Redesigning an antibody Fv against a Clostridiaceae DUF3343 protein

The target is a DUF3343 domain-containing protein from Clostridiaceae, or possibly one domain of it: MEEFYLLTFKNTHDAIGCEKLLKEKKLMLQIMPTPTSMTKSCGISIKVSKESIEEIKALINRNELSVKVIYLYIERQFTVINIDK

The starting antibody Fv is: VH: DVQLQESGPSLVKPSQTLSLTCSVTGDSSRDRSWSWIRKFPGNRLEYMGYVTYSGSANYNPSLKSRISITRDTSKNQYYLDLNSVTTEDTATYYCANYNLDYWGQGTLVTVSA VL: DIVLTQSPATLSVTPGNSVSLSCRASQSVYNMLHWYQQKSHESPRLLIKYASDRESGIPSRFRGRGRGTRFRLSINSVETEDFGMYFCQQSYFLPPTFGGGTKLEIK

Numbering is sequential along each chain. Binder residues are marked VH or VL, and unmarked residues belong to the target. All structures and binding effects here are computed, not measured.

The site centers on the target's strands and loops from Y71 to I81. VH Y50 and VH Y98 rest against I74, while VH S33 and VH N99 hydrogen-bond to E75. CDR-H2 also reaches E3 and K50, and VL Y92 and VL L94 form backbone hydrogen bonds with V80. Each variant is made from the parent, the best design so far.

Could VH N99Y cost the binder some of its grip on the target? Yes, the predicted grip loosens, and the parent stays. VH N99, in CDR-H3, hydrogen-bonds to the backbone of E75. The variant cannot be placed reliably, but a rigid ring may fit poorly against this target loop.

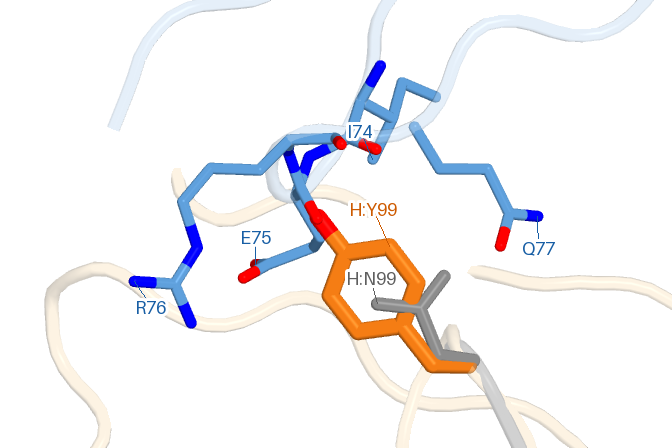
VH N99Y is laid onto the parent's pose near I74, E75, R76 and Q77, with the old side chain gray, the new one orange and target residues blue. These views use one predicted model apiece and draw its polar contacts as dashes; the description keeps to bonds found in a majority of the models.

Would VL Y92F/L94I be a step backward? Yes, predicted binding worsens, so neither replacement is kept. In CDR-L3, VL Y92 hydrogen-bonds to Y71, and VL L94 lies against T79 and I81. Phenylalanine lacks the hydroxyl and isoleucine branches closer to the backbone. Either could matter, and the new contacts are uncertain.

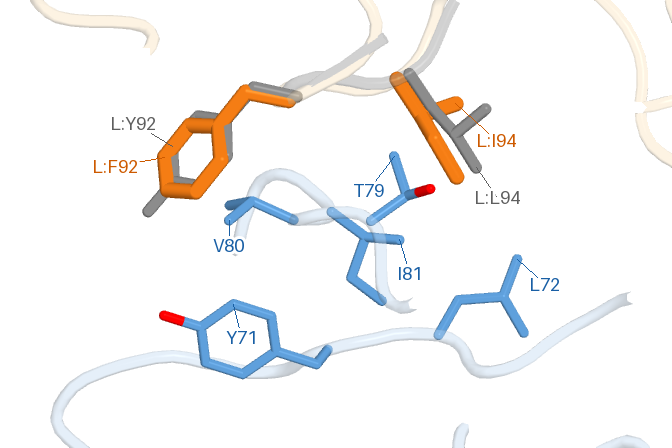
VL Y92F/L94I is shown with Y71, L72, T79, V80 and I81.

Is VH N99K/VL M32K likely to gain or lose affinity? It is predicted to gain, and becomes the parent. VH K99 keeps the hydrogen bond to the E75 backbone and lays its long, flexible chain against E75 and Q77. VL K32, in CDR-L1, gives up methionine's contact with Q77. Elsewhere, VH Y50 reaches L72 and VL Y92 loses its bond to Y71. A lysine beside acidic E75 plausibly helps, though neither replacement is tested alone.

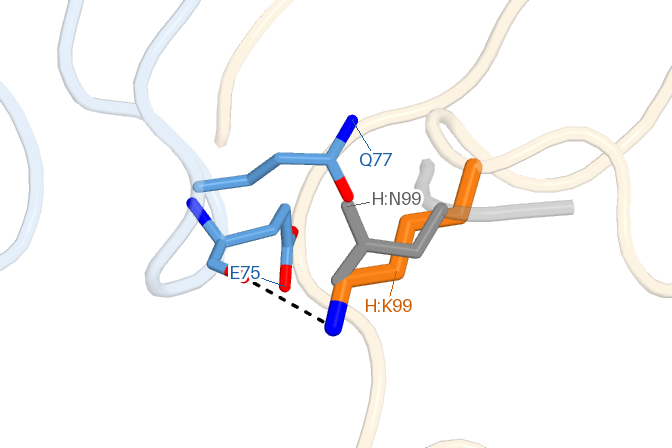
VH N99K is shown with E75 and Q77.

What does VH S33L/VL S91D do to affinity? It lowers predicted affinity sharply and is dropped. VH S33, in CDR-H1, holds E75 through both backbone and side chain, while VL S91 only grazes T79. No dependable pose emerges. Leucine removes a hydroxyl and aspartate brings charge to the interface, so either may be responsible.

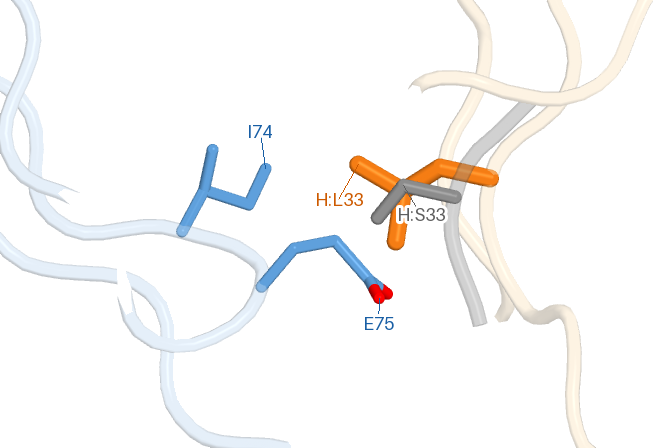
VH S33L is shown with I74 and E75.

Could VH Y50I/Y98L loosen the binder's grip? Yes, the modelled grip loosens greatly, and the parent stands. VH Y50 covers L72 and I74, and VH Y98 covers I74 and E75. The variant's placement is unresolved, but smaller aliphatic side chains probably cannot cover this largely hydrophobic patch as the two rings do.

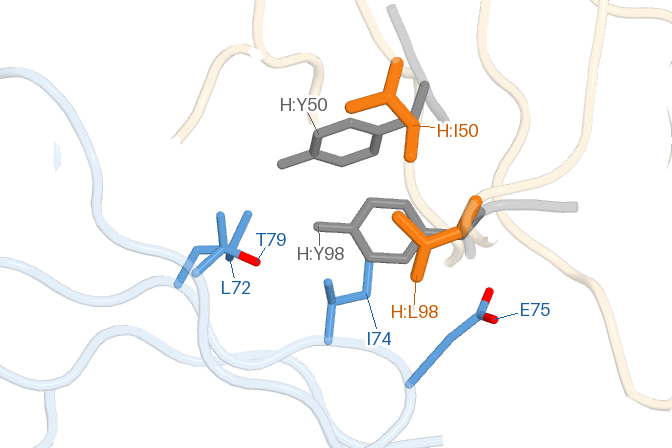
VH Y50I/Y98L is shown with L72, I74, E75 and T79.

Would VL Y92D set the binder back? Yes, predicted binding becomes far worse, so tyrosine stays. VL Y92 leans on V80 and pairs with its backbone, whereas the aspartate variant has no trustworthy pose. A short, negatively charged side chain may be poorly suited to lying beside this valine.

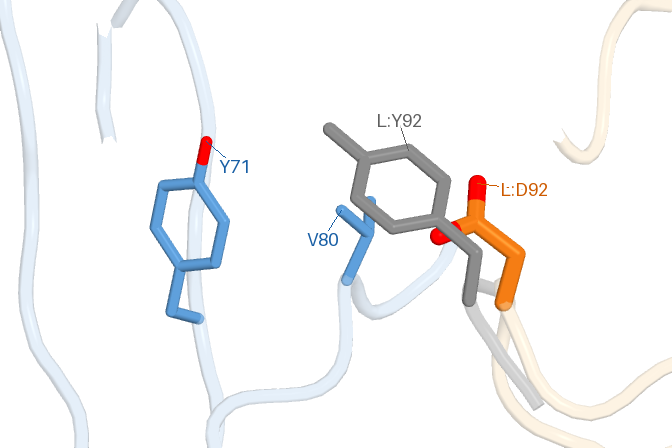
VL Y92D is shown with Y71 and V80.

Is VH T52S likely to gain or lose affinity? A gain is predicted, and the replacement is carried forward. Serine preserves this CDR-H2 position's hydrogen bond to E3 but sheds threonine's packing against E3 and I74. VH S54 also gains a backbone hydrogen bond to K50, which suggests that removing a methyl group lets the loop settle more comfortably.

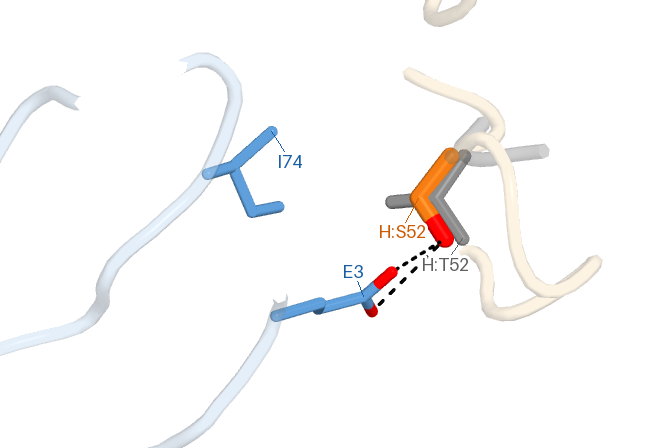
VH T52S is shown with E3 and I74.

What does VL E55A do to affinity? Nothing meaningful: computed affinity holds steady, and the parent is retained. Neither glutamate nor alanine makes lasting contact with the target from this CDR-L2 position, so the charge is probably too remote to matter.

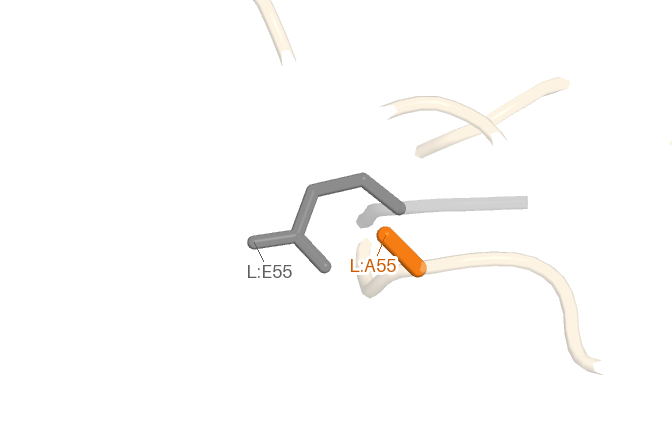
VL E55A is shown with no target residue near enough to draw.

Could VL L94G cost the binder some grip? Yes, much of the predicted grip goes, and leucine stays. Glycine keeps the backbone hydrogen bond with V80 but has no side chain to meet I81. Although VL F93 picks up I83, VH Y50 loses L72 and VH S54 loses its backbone bond to K50. Less bulk and a more flexible CDR-L3 may shift how the whole Fv sits.

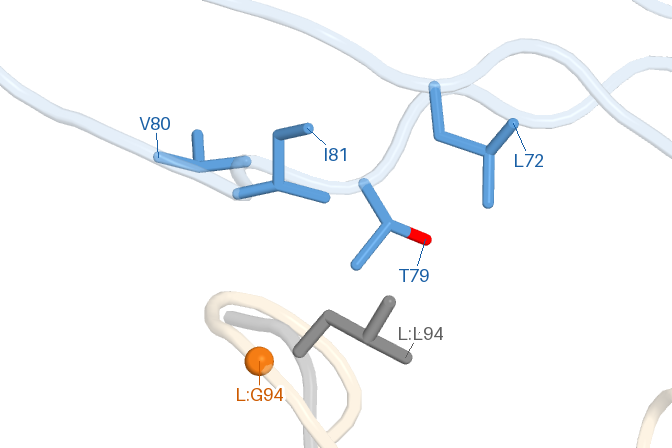
VL L94G is shown with L72, T79, V80 and I81.

Would VL Y92R be a step backward? No, the prediction is more like standing still, and the parent is unchanged. Arginine keeps the backbone pairing with V80 but loses the packing there, while VL K32 gains a hydrogen bond to the F78 backbone. The ring thus seems dispensable, and aspartate's earlier trouble more likely reflects its negative charge or short reach.

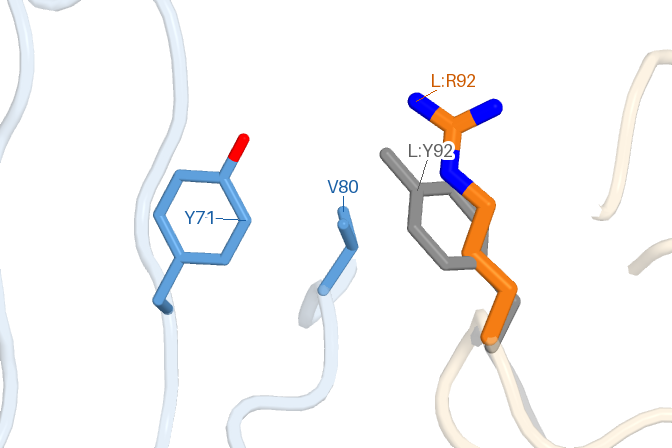
VL Y92R is shown with Y71 and V80.

Is VH Y50V/S54F likely to gain or lose affinity? It is expected to lose heavily and is set aside. In the parent, VH Y50 covers L72 and I74, and VH S54 hydrogen-bonds to E3 and K50. The new arrangement is uncertain. Valine may leave a gap, phenylalanine may crowd the charged pair, or both.

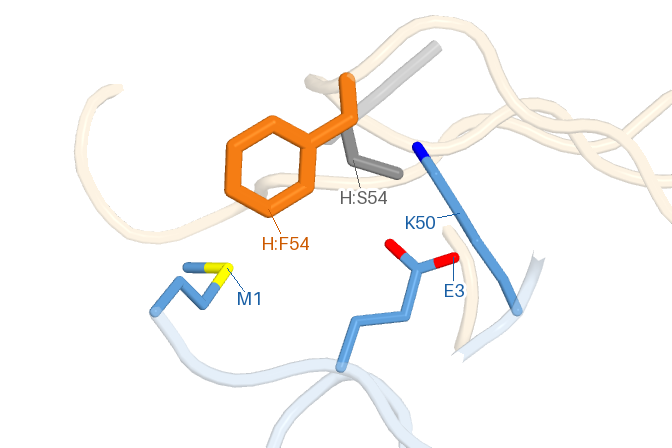
VH S54F is laid onto the parent's pose near M1, E3 and K50.

What does VL F93K do to affinity? It raises predicted affinity, giving a new parent. Lysine rests against V80 as phenylalanine does and adds a hydrogen bond to N82, while VH S54 gains packing against K50. Lysine appears to suit this CDR-L3 position because it offers hydrocarbon to the valine and a polar tip to the asparagine.

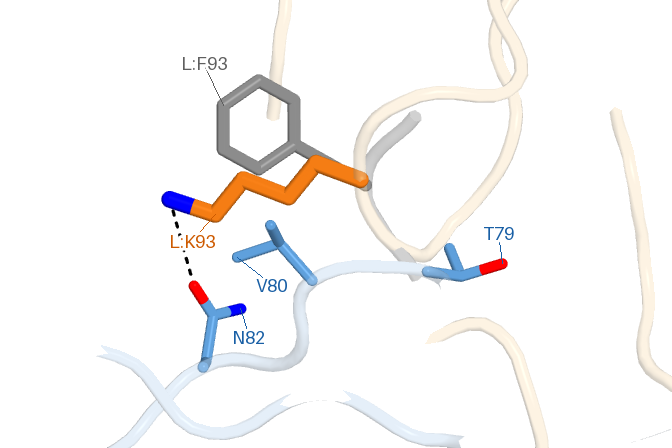
VL F93K is shown with T79, V80 and N82.

Could VL Y30N/P96F weaken the binder's grip? No, the modelled grip tightens, and both replacements are kept. In CDR-L1, VL N30 brushes S37 where tyrosine brushes T39. In CDR-L3, VL F96 just reaches T79, whereas proline has no stable contact. VL L94 also loses its packing against I81. These contacts do not explain the gain, and neither replacement can be credited alone.

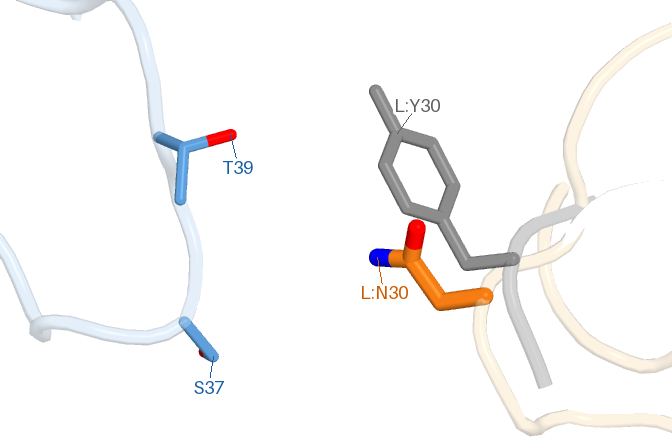
VL Y30N is shown with S37 and T39.

Would VH Y53S be a step backward? No, predicted binding stays about level, and the parent remains. The CDR-H2 tyrosine lies against M1, while serine only skims E3. Packing against the first residue of the target chain, which may be mobile, seems to be worth little here.

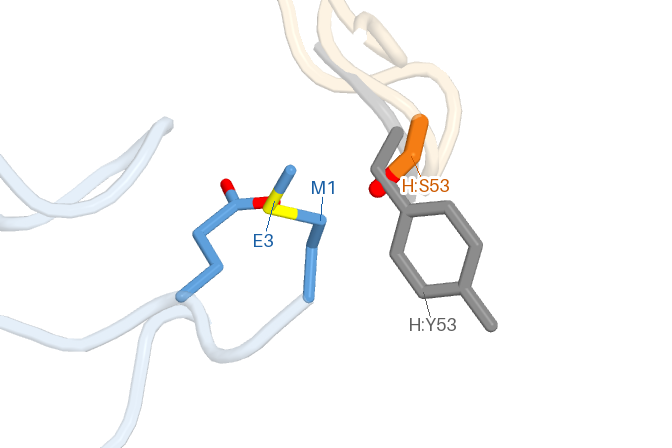
VH Y53S is shown with M1 and E3.

Is VH S29V/Y53S likely to gain or lose affinity? Likely neither: computed affinity holds, and the pair is not adopted. VH V29, in CDR-H1, loses serine's faint touch on M1, and VH S53 scarcely reaches that residue. VH R32 and VH K99 lose hydrogen bonds to E75, but VH D31 no longer sits close to that like charge, and VH S54 gains a bond to K50. These changes may cancel.

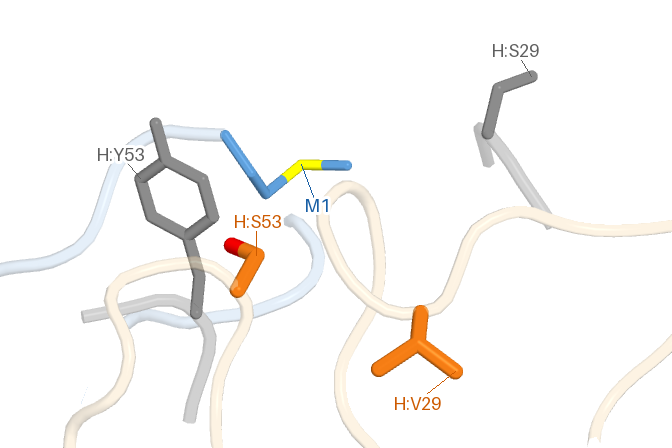
VH S29V/Y53S is shown with M1.

What does VH S52N/VL K93Y do to affinity? It lowers predicted affinity greatly, so the parent stands. VH N52 still bonds to E3, and VL Y93 keeps V80 but lacks the bond to N82. VH Y50 now packs against E3 and bonds to it, while VH S54 loses its E3 bond and K50 packing, and VH K99 loses its bond to the E75 backbone. Asparagine may disturb CDR-H2, though its effect cannot be separated from the loss of VL K93.

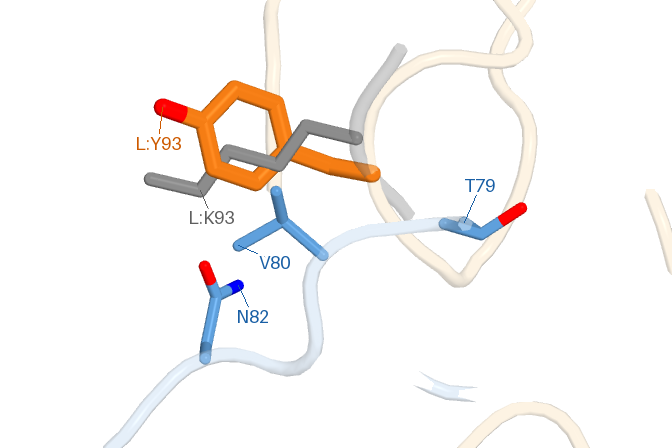
VL K93Y is shown with T79, V80 and N82.

The best design carries VH T52S/N99K and VL Y30N/M32K/F93K/P96F. It has a confidently modelled interface and is predicted to bind far better than the starting Fv: VH: DVQLQESGPSLVKPSQTLSLTCSVTGDSSRDRSWSWIRKFPGNRLEYMGYVSYSGSANYNPSLKSRISITRDTSKNQYYLDLNSVTTEDTATYYCANYKLDYWGQGTLVTVSA VL: DIVLTQSPATLSVTPGNSVSLSCRASQSVNNKLHWYQQKSHESPRLLIKYASDRESGIPSRFRGRGRGTRFRLSINSVETEDFGMYFCQQSYKLPFTFGGGTKLEIK

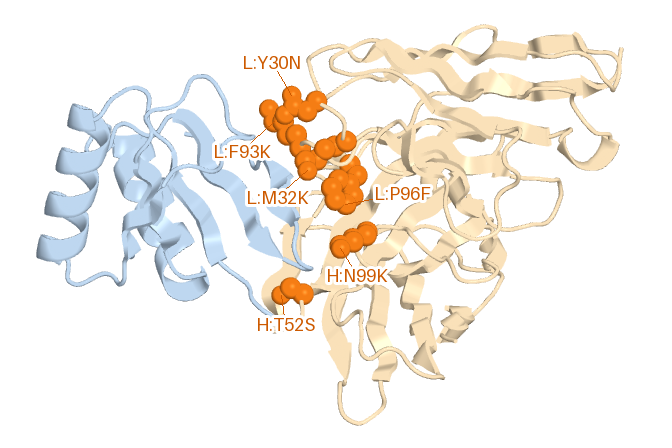
The final complex has the target in pale blue, the binder in pale orange and the side chains that differ from the start as orange spheres.

The predictions favor a binder that covers L72 and I74 and surrounds E75 with hydrogen bonds. Tyrosines at VH 50 and VH 98, serine at VH 33 and lysine at VH 99 fill these roles, although the evidence comes from paired replacements. Beside E3 and K50, small hydroxyl side chains appear to suit VH 52 and VH 54, with serine preferred to threonine at VH 52.

In VL, the favored designs pair the CDR-L3 backbone with V80, keep leucine at VL 94 and reach N82 with lysine at VL 93. VL 92 accepts tyrosine or arginine, and VL N30 and VL F96 are favored as a pair. VH 53 and VL 55 tolerate smaller residues.

The predictions argue against tyrosine at VH 99, aspartate at VL 92 and glycine at VL 94. Less certainly, they also discourage shrinking the two central VH tyrosines or putting bulkier residues in place of the serines that face E3, K50 and E75.